# Designing a minibinder for a mycobacterial DUF2867 protein

The target is a DUF2867 domain-containing protein from an unclassified Mycobacterium.

Target sequence: MKLPDSDHFSRQWLIHDFTRDFRFEGVWALPTPGGQDDFPRLVRILTGFDEARQPGSLIGALFAIRETVGRMFGWDGRLAGGGRPSLRRRLPAELAADPQAVTLPMGLVPLYQTDCEWAAELINKTVHGVAHVGWTQHGPGDYRGQIAMLVKPNGLLGRVYLAAIAPFRYLIIYPRLLRWVGRKWSAAGA

Starting binder sequence: DDDDDDDDDEEIRKLLAKLFAEAAVQAAKVLDEANGDDDDEVSEEEIEEVEAFLRALMRIYFFLAR

Computed backbone of the complex, before any changes:
């Protein structure tokens, strides 16, 4: 469920200090009802996405089809590399995640994790994107995750590309991500 | 027509065709705004890259809309 922008901006997230030049694209509630100490569980789901690439996985097949179609028609064959510098250079050294510590799908690279935040970035020729997850309280012992998306397009091609992919992001990618997280959250709750 | 996977593929193909058509529309709007601007910072190389991208979107659309 998409949330009002104030659900992100009313809190003092560290990401705000490093993304003043990024455009805010929205924030969504994650289907992850839990307690104060459950944020590491959410992070394991987010960072364990490679484990969902088992042979025969429907999610894995959908990502493979999408990536293959994109490469077949050549619209983004150079998405990795050649982009703007990593946000890691803006972080305190003790906070910055090892970019090789975990493999994330779609070229995402982890930025940092705290007791209540996790962030990752995507850098390619056309855009610099950030996914930010916050662990938020909504009552005594009543916590959930929320995910925000921030972007910075690079040049005209970046602006055009970002506009072109918006229908895919909002109508397919984000709903499937939320559903996948919810399924994994429910299964991991055992 | 001979299994449920074919029916799902037809529905997915139609959805993808619609999304690629909308993507082309949104991309063309951004390009038109850049060309209609007094902005002289957009290079011919950038325009050529964007036009190649638009051609790729349209090729995908026509493939899906068969």
């Amino acid at each position: 469920m998409k949330l009002p922008d104030s659900d992100h901006f009313s809190r003092q997230w560290l990401i705000h200090d490093f993304t003043r030049d990024f455009r805010f694209e929205g924030v969504w509630a994650l289907p992850t009802p839990g307690g104060q100490d459950d944020f590491p569980r959410l992070v394991r789901i987010l960072t364990g996405f490679d484990e969902a690439r088992q042979p025969g996985s429907l999610i894995g097949a959908l990502f493979a089809i999408r990536e293959t179609v994109g490469r077949m028609f050549g619209w983004d064959g150079r998405l990795a590399g050649g982009g703007r510098p990593s946000l890691r250079r803006r972080l305190p050294a003790e906070l910055a995640a090892d970019p090789q510590a975990v493999t994330l799908p779609m070229g995402l690279v982890p930025l940092y994790q705290t007791d209540c935040e996790w962030a990752a970035e995507l850098i390619n020729k056309t855009v610099h994107g950030v996914a930010h997850v916050g662990w938020t309280q909504h009552g005594p012992g009543d916590y959930r995750g929320q995910i925000a998306m921030l972007v910075k397009p690079n040049g005209l091609l970046g602006r055009v590309y970002l506009a072109a992919i918006a229908p895919f992001r909002y109508l397919i990618i984000y709903p499937r991500l939320l559903r996948w997280v919810g399924r994994k959250w429910s299964a991991a709750g055992a | 027509d001979d299994d449920d996977d074919d029916d799902d593929d037809e529905e997915i193909r139609k959805l993808l065709a619609k999304l690629f058509a909308e993507a082309a529309v949104q991309a063309a709007k951004v390009l038109d705004e850049a060309n209609g601007d007094d902005d002289d910072e957009v290079s011919e190389e950038e325009i050529e890259e964007v036009e190649a991208f638009l051609r790729a979107l349209m090729r995908i659309y026509f493939f899906l809309a068969r």

Every structure and outcome here is a computer prediction, and none comes from a laboratory measurement.

## The N-terminal loop and the first helix

Problem: Step 1 makes the change D7M in the binder's N-terminal loop. How does the design fare?

Solution: Computed binding goes up, and this design becomes the baseline. Asp7 has no lasting contact with the target, whereas Met7 just reaches the target's Leu58. A greasy side chain may suit that neighbor better than a charged one, though so faint a contact is only a partial explanation.

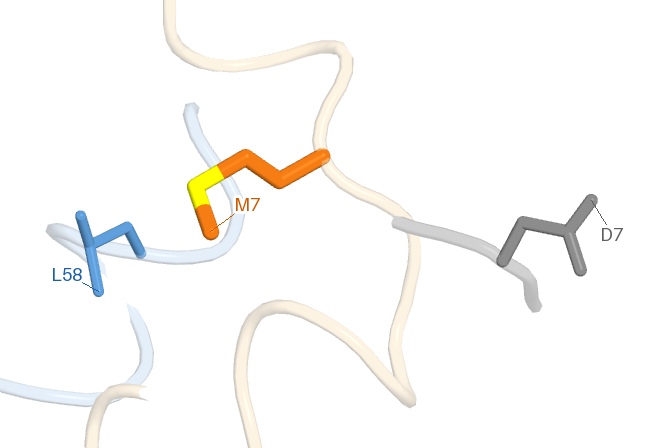
D7M near the target's Leu58, with the old binder laid onto the new pose, the old side chain in gray, the new one in orange and the target in blue. These views use one predicted model apiece and draw its polar contacts as dashes; the text follows the consensus of the predictions, so the two can differ.

Problem: Step 2 combines Q26N in the first helix with D38P in the loop between the helices. What follows?

Solution: The design ranks better, and both changes carry forward. Gln26 rests against the target's Ala163; the shorter Asn26 keeps that contact and hydrogen-bonds to its backbone. The binder's Asp4 also gains a salt bridge to the target's Arg176. Position 38 stays clear of the target. The hydrogen bond plausibly helps, but neither change is tested alone.

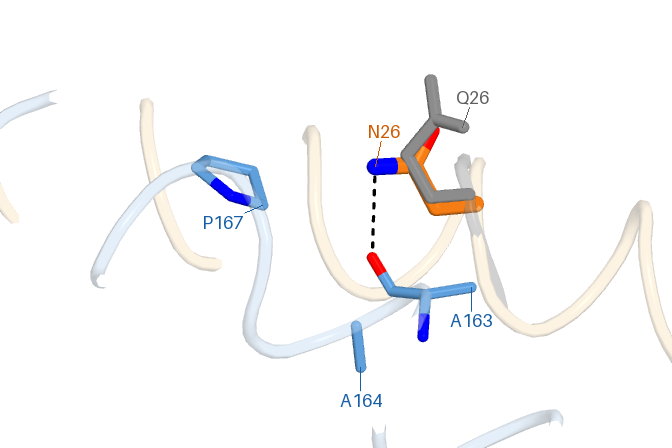
Q26N with the target's Ala163, Ala164 and Pro167.

Problem: What does A34Y, late in the first helix, do in step 3?

Solution: Computed binding holds about level, so the baseline stands. Alanine and tyrosine both lie against the target's Leu156. Elsewhere, the binder's Glu46 gains a hydrogen bond to the backbone of the target's Leu157, while the binder's Phe53 loses touch with that leucine. The ring seems to fit without offering a net advantage.

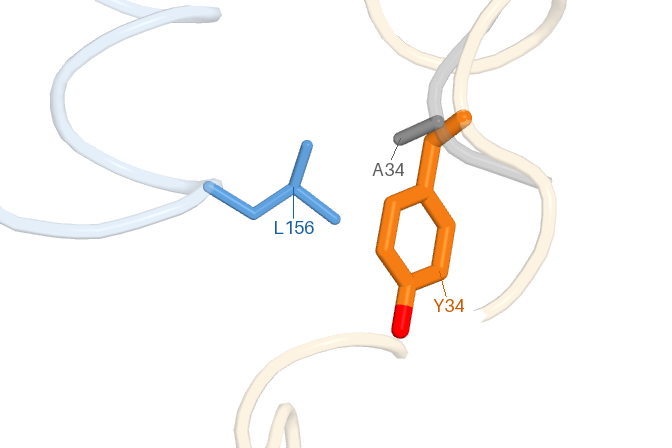
A34Y beside the target's Leu156.

## The faces of the two helices

Problem: Step 4 brings E22M and L31H to the first helix, and F53Y and L64S to the second. What is the result?

Solution: The design ranks far worse and is set aside. It yields no reliable bound model, so only the old contacts are known. The binder's Phe53 nestles among the target's Phe73, Trp75, Leu157, Val160, Tyr161 and Ala164, where an added hydroxyl could be costly to bury. Glu22 touches the target's Pro167, Leu31 grazes Leu156 and Val160, and Leu64 has no stable contact. F53Y is a reasonable suspect, but an unproven one.

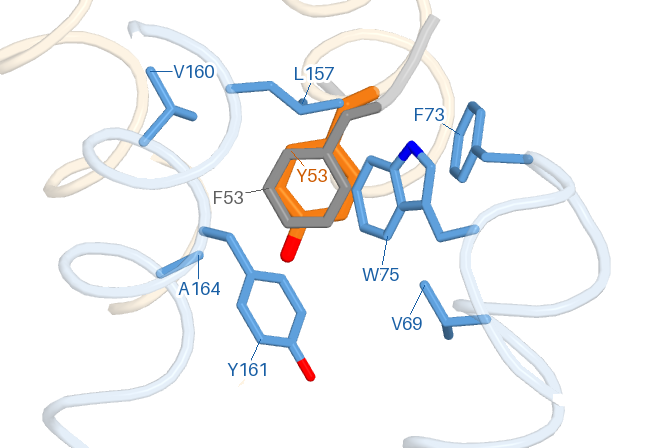
F53Y among the target's Val69, Phe73, Trp75, Leu157, Val160, Tyr161 and Ala164.

Problem: In step 5, how do E22D, A23G and A27L in the first helix fare together with I47H in the second?

Solution: Computed binding drops steeply, and the baseline stays. The new binder cannot be placed with confidence. In the baseline, Glu22 meets the target's Pro167, Ala23 sits against Ala164, Ala27 skims Val160 and Ala164, and Ile47 brushes Leu156. Glycine may loosen the helix and leucine may crowd a close approach, but the effects cannot be separated.

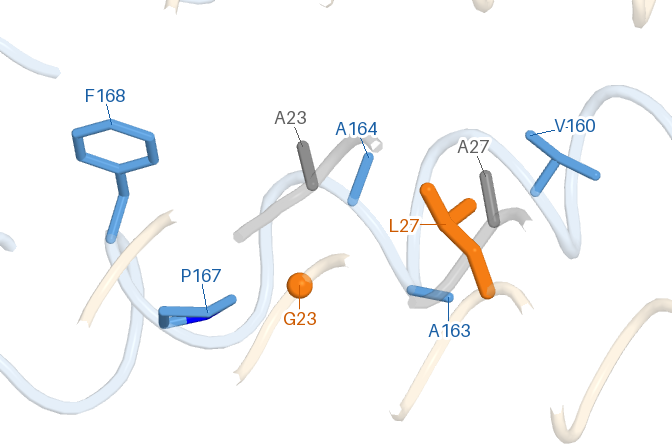
A27L and A23G near the target's Val160, Ala163, Ala164, Pro167 and Phe168.

Problem: Step 6 applies M7I, F20L, N26Y and R59I across the binder. How does it compare?

Solution: It is far inferior by the score and is dropped, with no dependable model of the complex. The baseline's Phe20 lies against the target's Ile65 and Phe168, a surface leucine might fill less well. Tyrosine probably cannot reproduce the hydrogen bond from Asn26 to the target's Ala163. Met7 only grazes Leu58 and Arg59 holds no contact, making them less obvious causes.

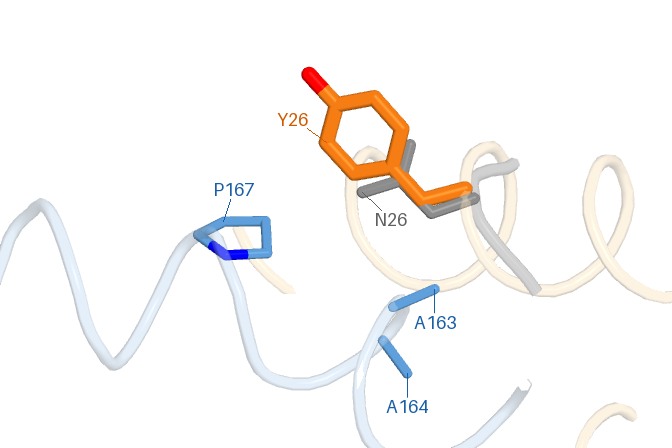
N26Y with the target's Ala163, Ala164 and Pro167.

Problem: What comes of D9H, at the start of the first helix, in step 7?

Solution: The design ranks about the same, and Asp9 stays. Neither side chain engages the target steadily, which probably explains why losing this charge matters little.

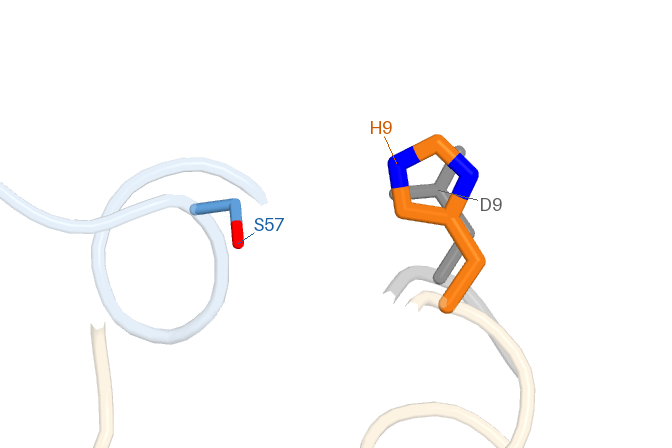
D9H near the target's Ser57.

## The second helix and its surroundings

Problem: Step 8 introduces E46W early in the second helix. What happens?

Solution: This design is expected to be a much weaker binder and is not kept. Glu46 lies against the target's Leu156 and hydrogen-bonds to its backbone. Trp46 gives up both interactions and leans on Leu157, which the binder's Phe53 no longer touches. A carboxylate can accept hydrogen bonds from exposed backbone NH groups, whereas an indole cannot. Added hydrophobic bulk appears to be a poor substitute here.

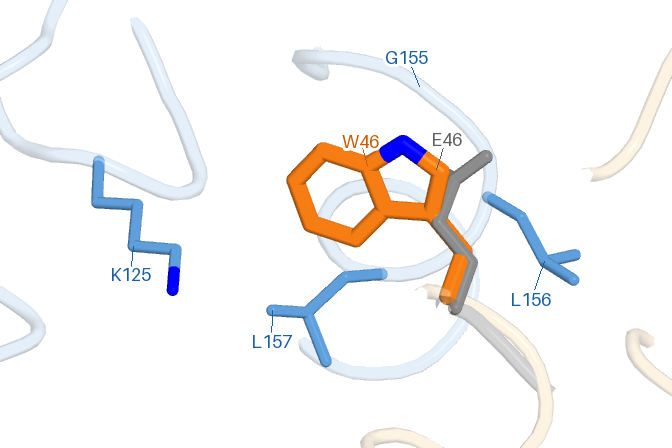
E46W with the target's Lys125, Gly155, Leu156 and Leu157.

Problem: One helical turn along, step 9 makes E49G. Does the ranking move?

Solution: It ranks worse, so Glu49 remains. The glutamate rests on the target's Leu157, which glycine hardly reaches. Even a charged side chain can cover a leucine with its carbon stem. Losing that cover, along with glycine's poor helix propensity, may explain the decline.

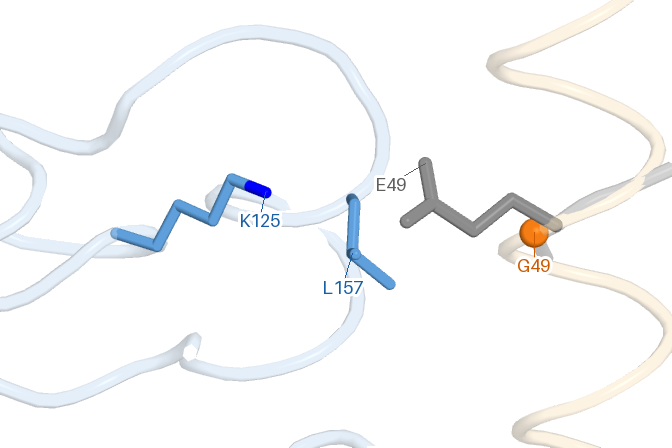
E49G near the target's Lys125 and Leu157.

Problem: Step 10 makes L16M in the first helix. What is the effect?

Solution: Computed binding is essentially unchanged, and the baseline keeps Leu16. Both residues fit against the target's Leu58 and Leu62, suggesting that this patch accepts either hydrophobic shape.

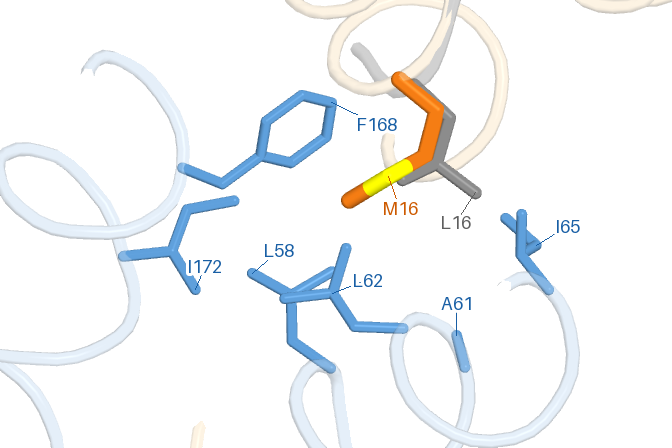
L16M among the target's Leu58, Ala61, Leu62, Ile65, Phe168 and Ile172.

Problem: How does R59K, late in the second helix, perform in step 11?

Solution: It is about equal by the score and is not adopted. The change preserves the positive charge, and neither residue has a persistent partner on the target.

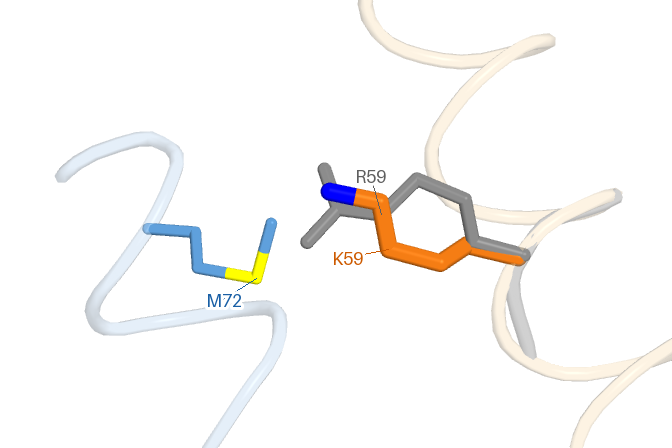
R59K near the target's Met72.

Problem: Step 12 joins D1E at the N-terminus to E46P, I47G and E49V in the second helix. What is the outcome?

Solution: The set is predicted to destabilize the complex greatly, and the baseline holds. No trustworthy bound arrangement emerges. Proline cannot make the hydrogen bond that Glu46 forms with the target's Leu156, consistent with step 8. Glycine and valine, both poor helix formers, replace residues that meet Leu156 and Leu157, respectively. Asp1 only brushes the target's Arg183. The helix changes are the likelier causes, though none is isolated.

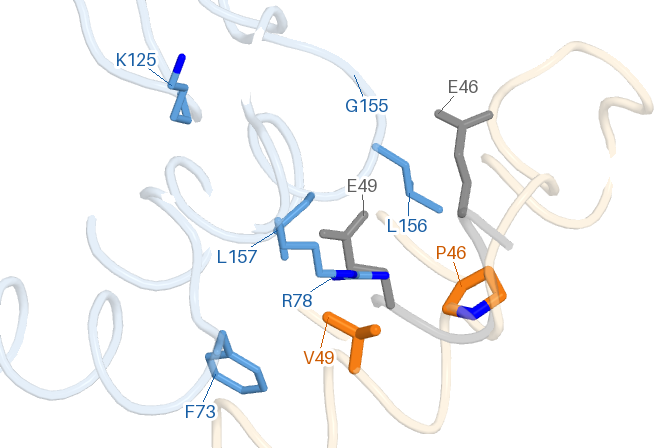
E49V and E46P with the target's Phe73, Arg78, Lys125, Gly155, Leu156 and Leu157.

## The hydrophobic core and its charged edges

Problem: Step 13 combines K14R and A21L in the first helix, D40E in the connecting loop and V50I in the second helix. How does it rank?

Solution: It is superior by the score and becomes the baseline, with all these changes retained. Ile50 touches the target's Leu156, Leu157 and Val160, as valine does, and may fill the space more fully. Glu40 preserves the salt bridge from Asp40 to the target's Arg159. Positions 14 and 21 stay out of contact. The binder's Glu46 now also rests on Leu157 and hydrogen-bonds to its backbone, while Phe53 loses that leucine. A similar shift brings no gain in step 3, so it may not explain this result, and no single change can take the credit.

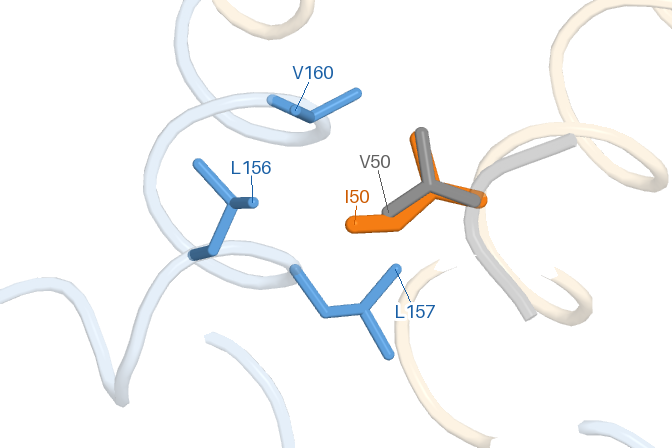
V50I with the target's Leu156, Leu157 and Val160.

Problem: What do D5Q in the N-terminal loop and F20E in the first helix produce in step 14?

Solution: Computed binding goes down sharply, and both changes are discarded. Asp5 forms salt bridges with the target's Arg176 and Arg179, and Phe20 contacts Ile65 and Phe168. Neither replacement keeps a steady contact. The binder's Leu19, Glu46 and Phe53 also lose some packing, despite new contacts from Leu15, Leu31 and Leu54. Removing a paired charge and placing a charge by a hydrophobic patch could each contribute.

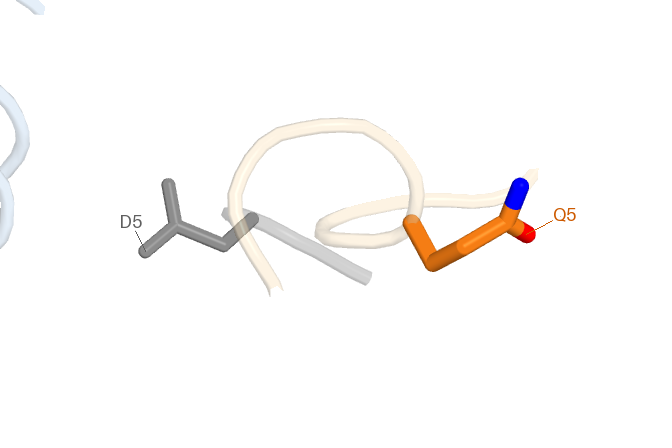
D5Q with the old binder laid onto the new pose and no target residue close enough to draw.

Problem: Step 15 makes E22Q and L31N, both in the first helix. What results?

Solution: The ranking hardly moves, so the baseline stands. Gln22 lies against the target's Pro167 just as glutamate does, and Asn31, like leucine, only skims Leu156 and Val160. Neither the charge at 22 nor the hydrophobicity at 31 seems essential.

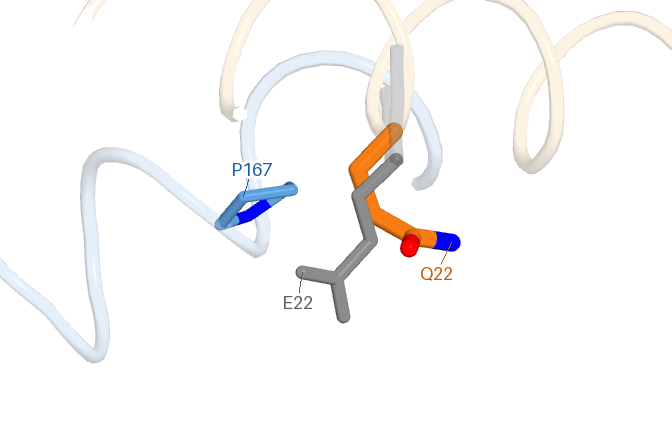
E22Q beside the target's Pro167.

Problem: Step 16 pairs K18R in the first helix with E51R in the second. How does the pair fare?

Solution: The design is expected to bind about as well as the baseline, which is retained. Neither position holds a target contact before or after, which may be why even a charge reversal is tolerated.

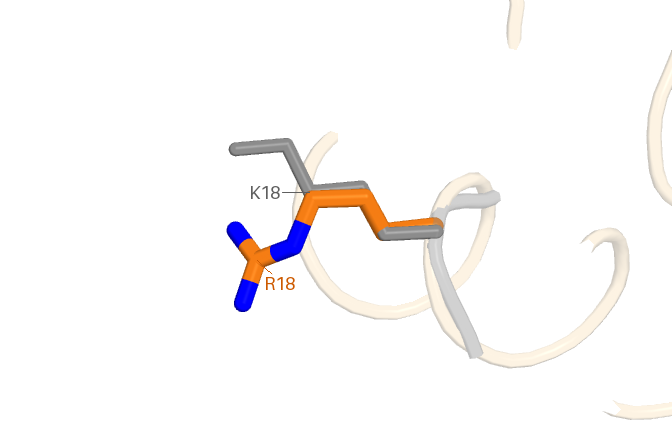
K18R, with no target residue close enough to draw.

Problem: What do L16K and F20W, a turn apart in the first helix, do in step 17?

Solution: The design ranks worse and is not carried forward. Trp20 keeps the contacts of Phe20 with the target's Ile65 and Phe168, and adds Ala61 and Leu62. Lys16, however, loses the leucine's hold on Leu58 and Leu62. The binder's Asp5, Leu19 and Ala56 also part from the target's Arg176, Ile172 and Phe73, respectively. Lysine may be unsuited to a site that accepts leucine and methionine, or the larger ring may shift the helix.

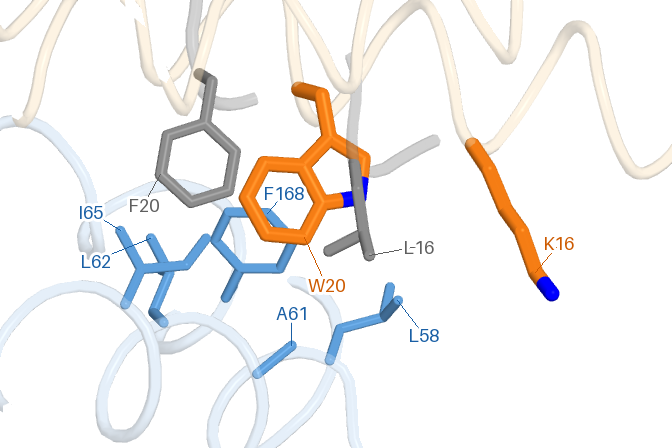
F20W and L16K with the target's Leu58, Ala61, Leu62, Ile65 and Phe168.

## The whole interface

The best design comes from step 13 and carries D7M, K14R, A21L, Q26N, D38P, D40E and V50I. It ranks far better than the start, and its interface is predicted with confidence.

Final binder sequence: DDDDDDMDDEEIRRLLAKLFLEAAVNAAKVLDEANGDPDEEVSEEEIEEIEAFLRALMRIYFFLAR

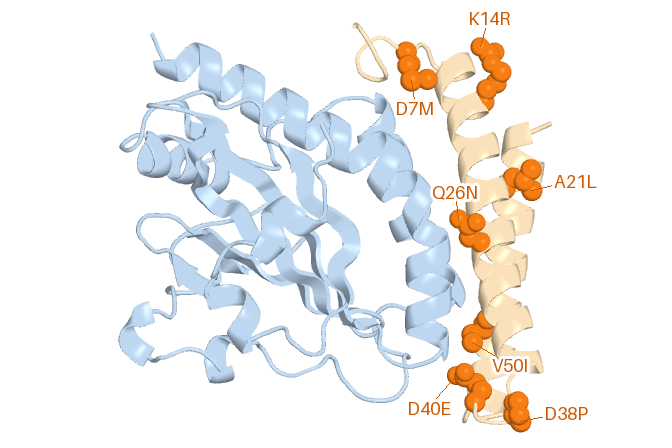
The whole final complex, with the target in pale blue, the binder in pale orange and side chains that differ from the start as orange spheres.

The predictions favor hydrophobic faces on both binder helices. Ile12, Leu15, Leu16, Leu19 and Phe20 cover the target's patch around Leu58, Leu62, Ile65, Phe168 and Ile172, with methionine also accepted at 16. Val30, Ile50 and Phe53 gather around the target's Val160, and Phe53 extends to Trp75 and Tyr161. Small alanines at 23 and 27 appear suited to the close approach to the target's Ala164.

Around this core, the favored design has Glu46 hydrogen-bonding to the backbone of the target's Leu156 and Leu157, Glu49 covering Leu157, and Asn26 reaching the backbone of Ala163. Acidic residues at binder positions 4, 5 and 40 pair with the target's Arg176, Arg179 and Arg159, while methionine is preferred to aspartate at 7.

The predictions argue most directly against tryptophan at 46 and glycine at 49. With less certainty, because the changes come in groups, they also disfavor charges at 16 or 20, tyrosine at 26 or 53, added bulk at 27, and glycine or proline along the contacting helices.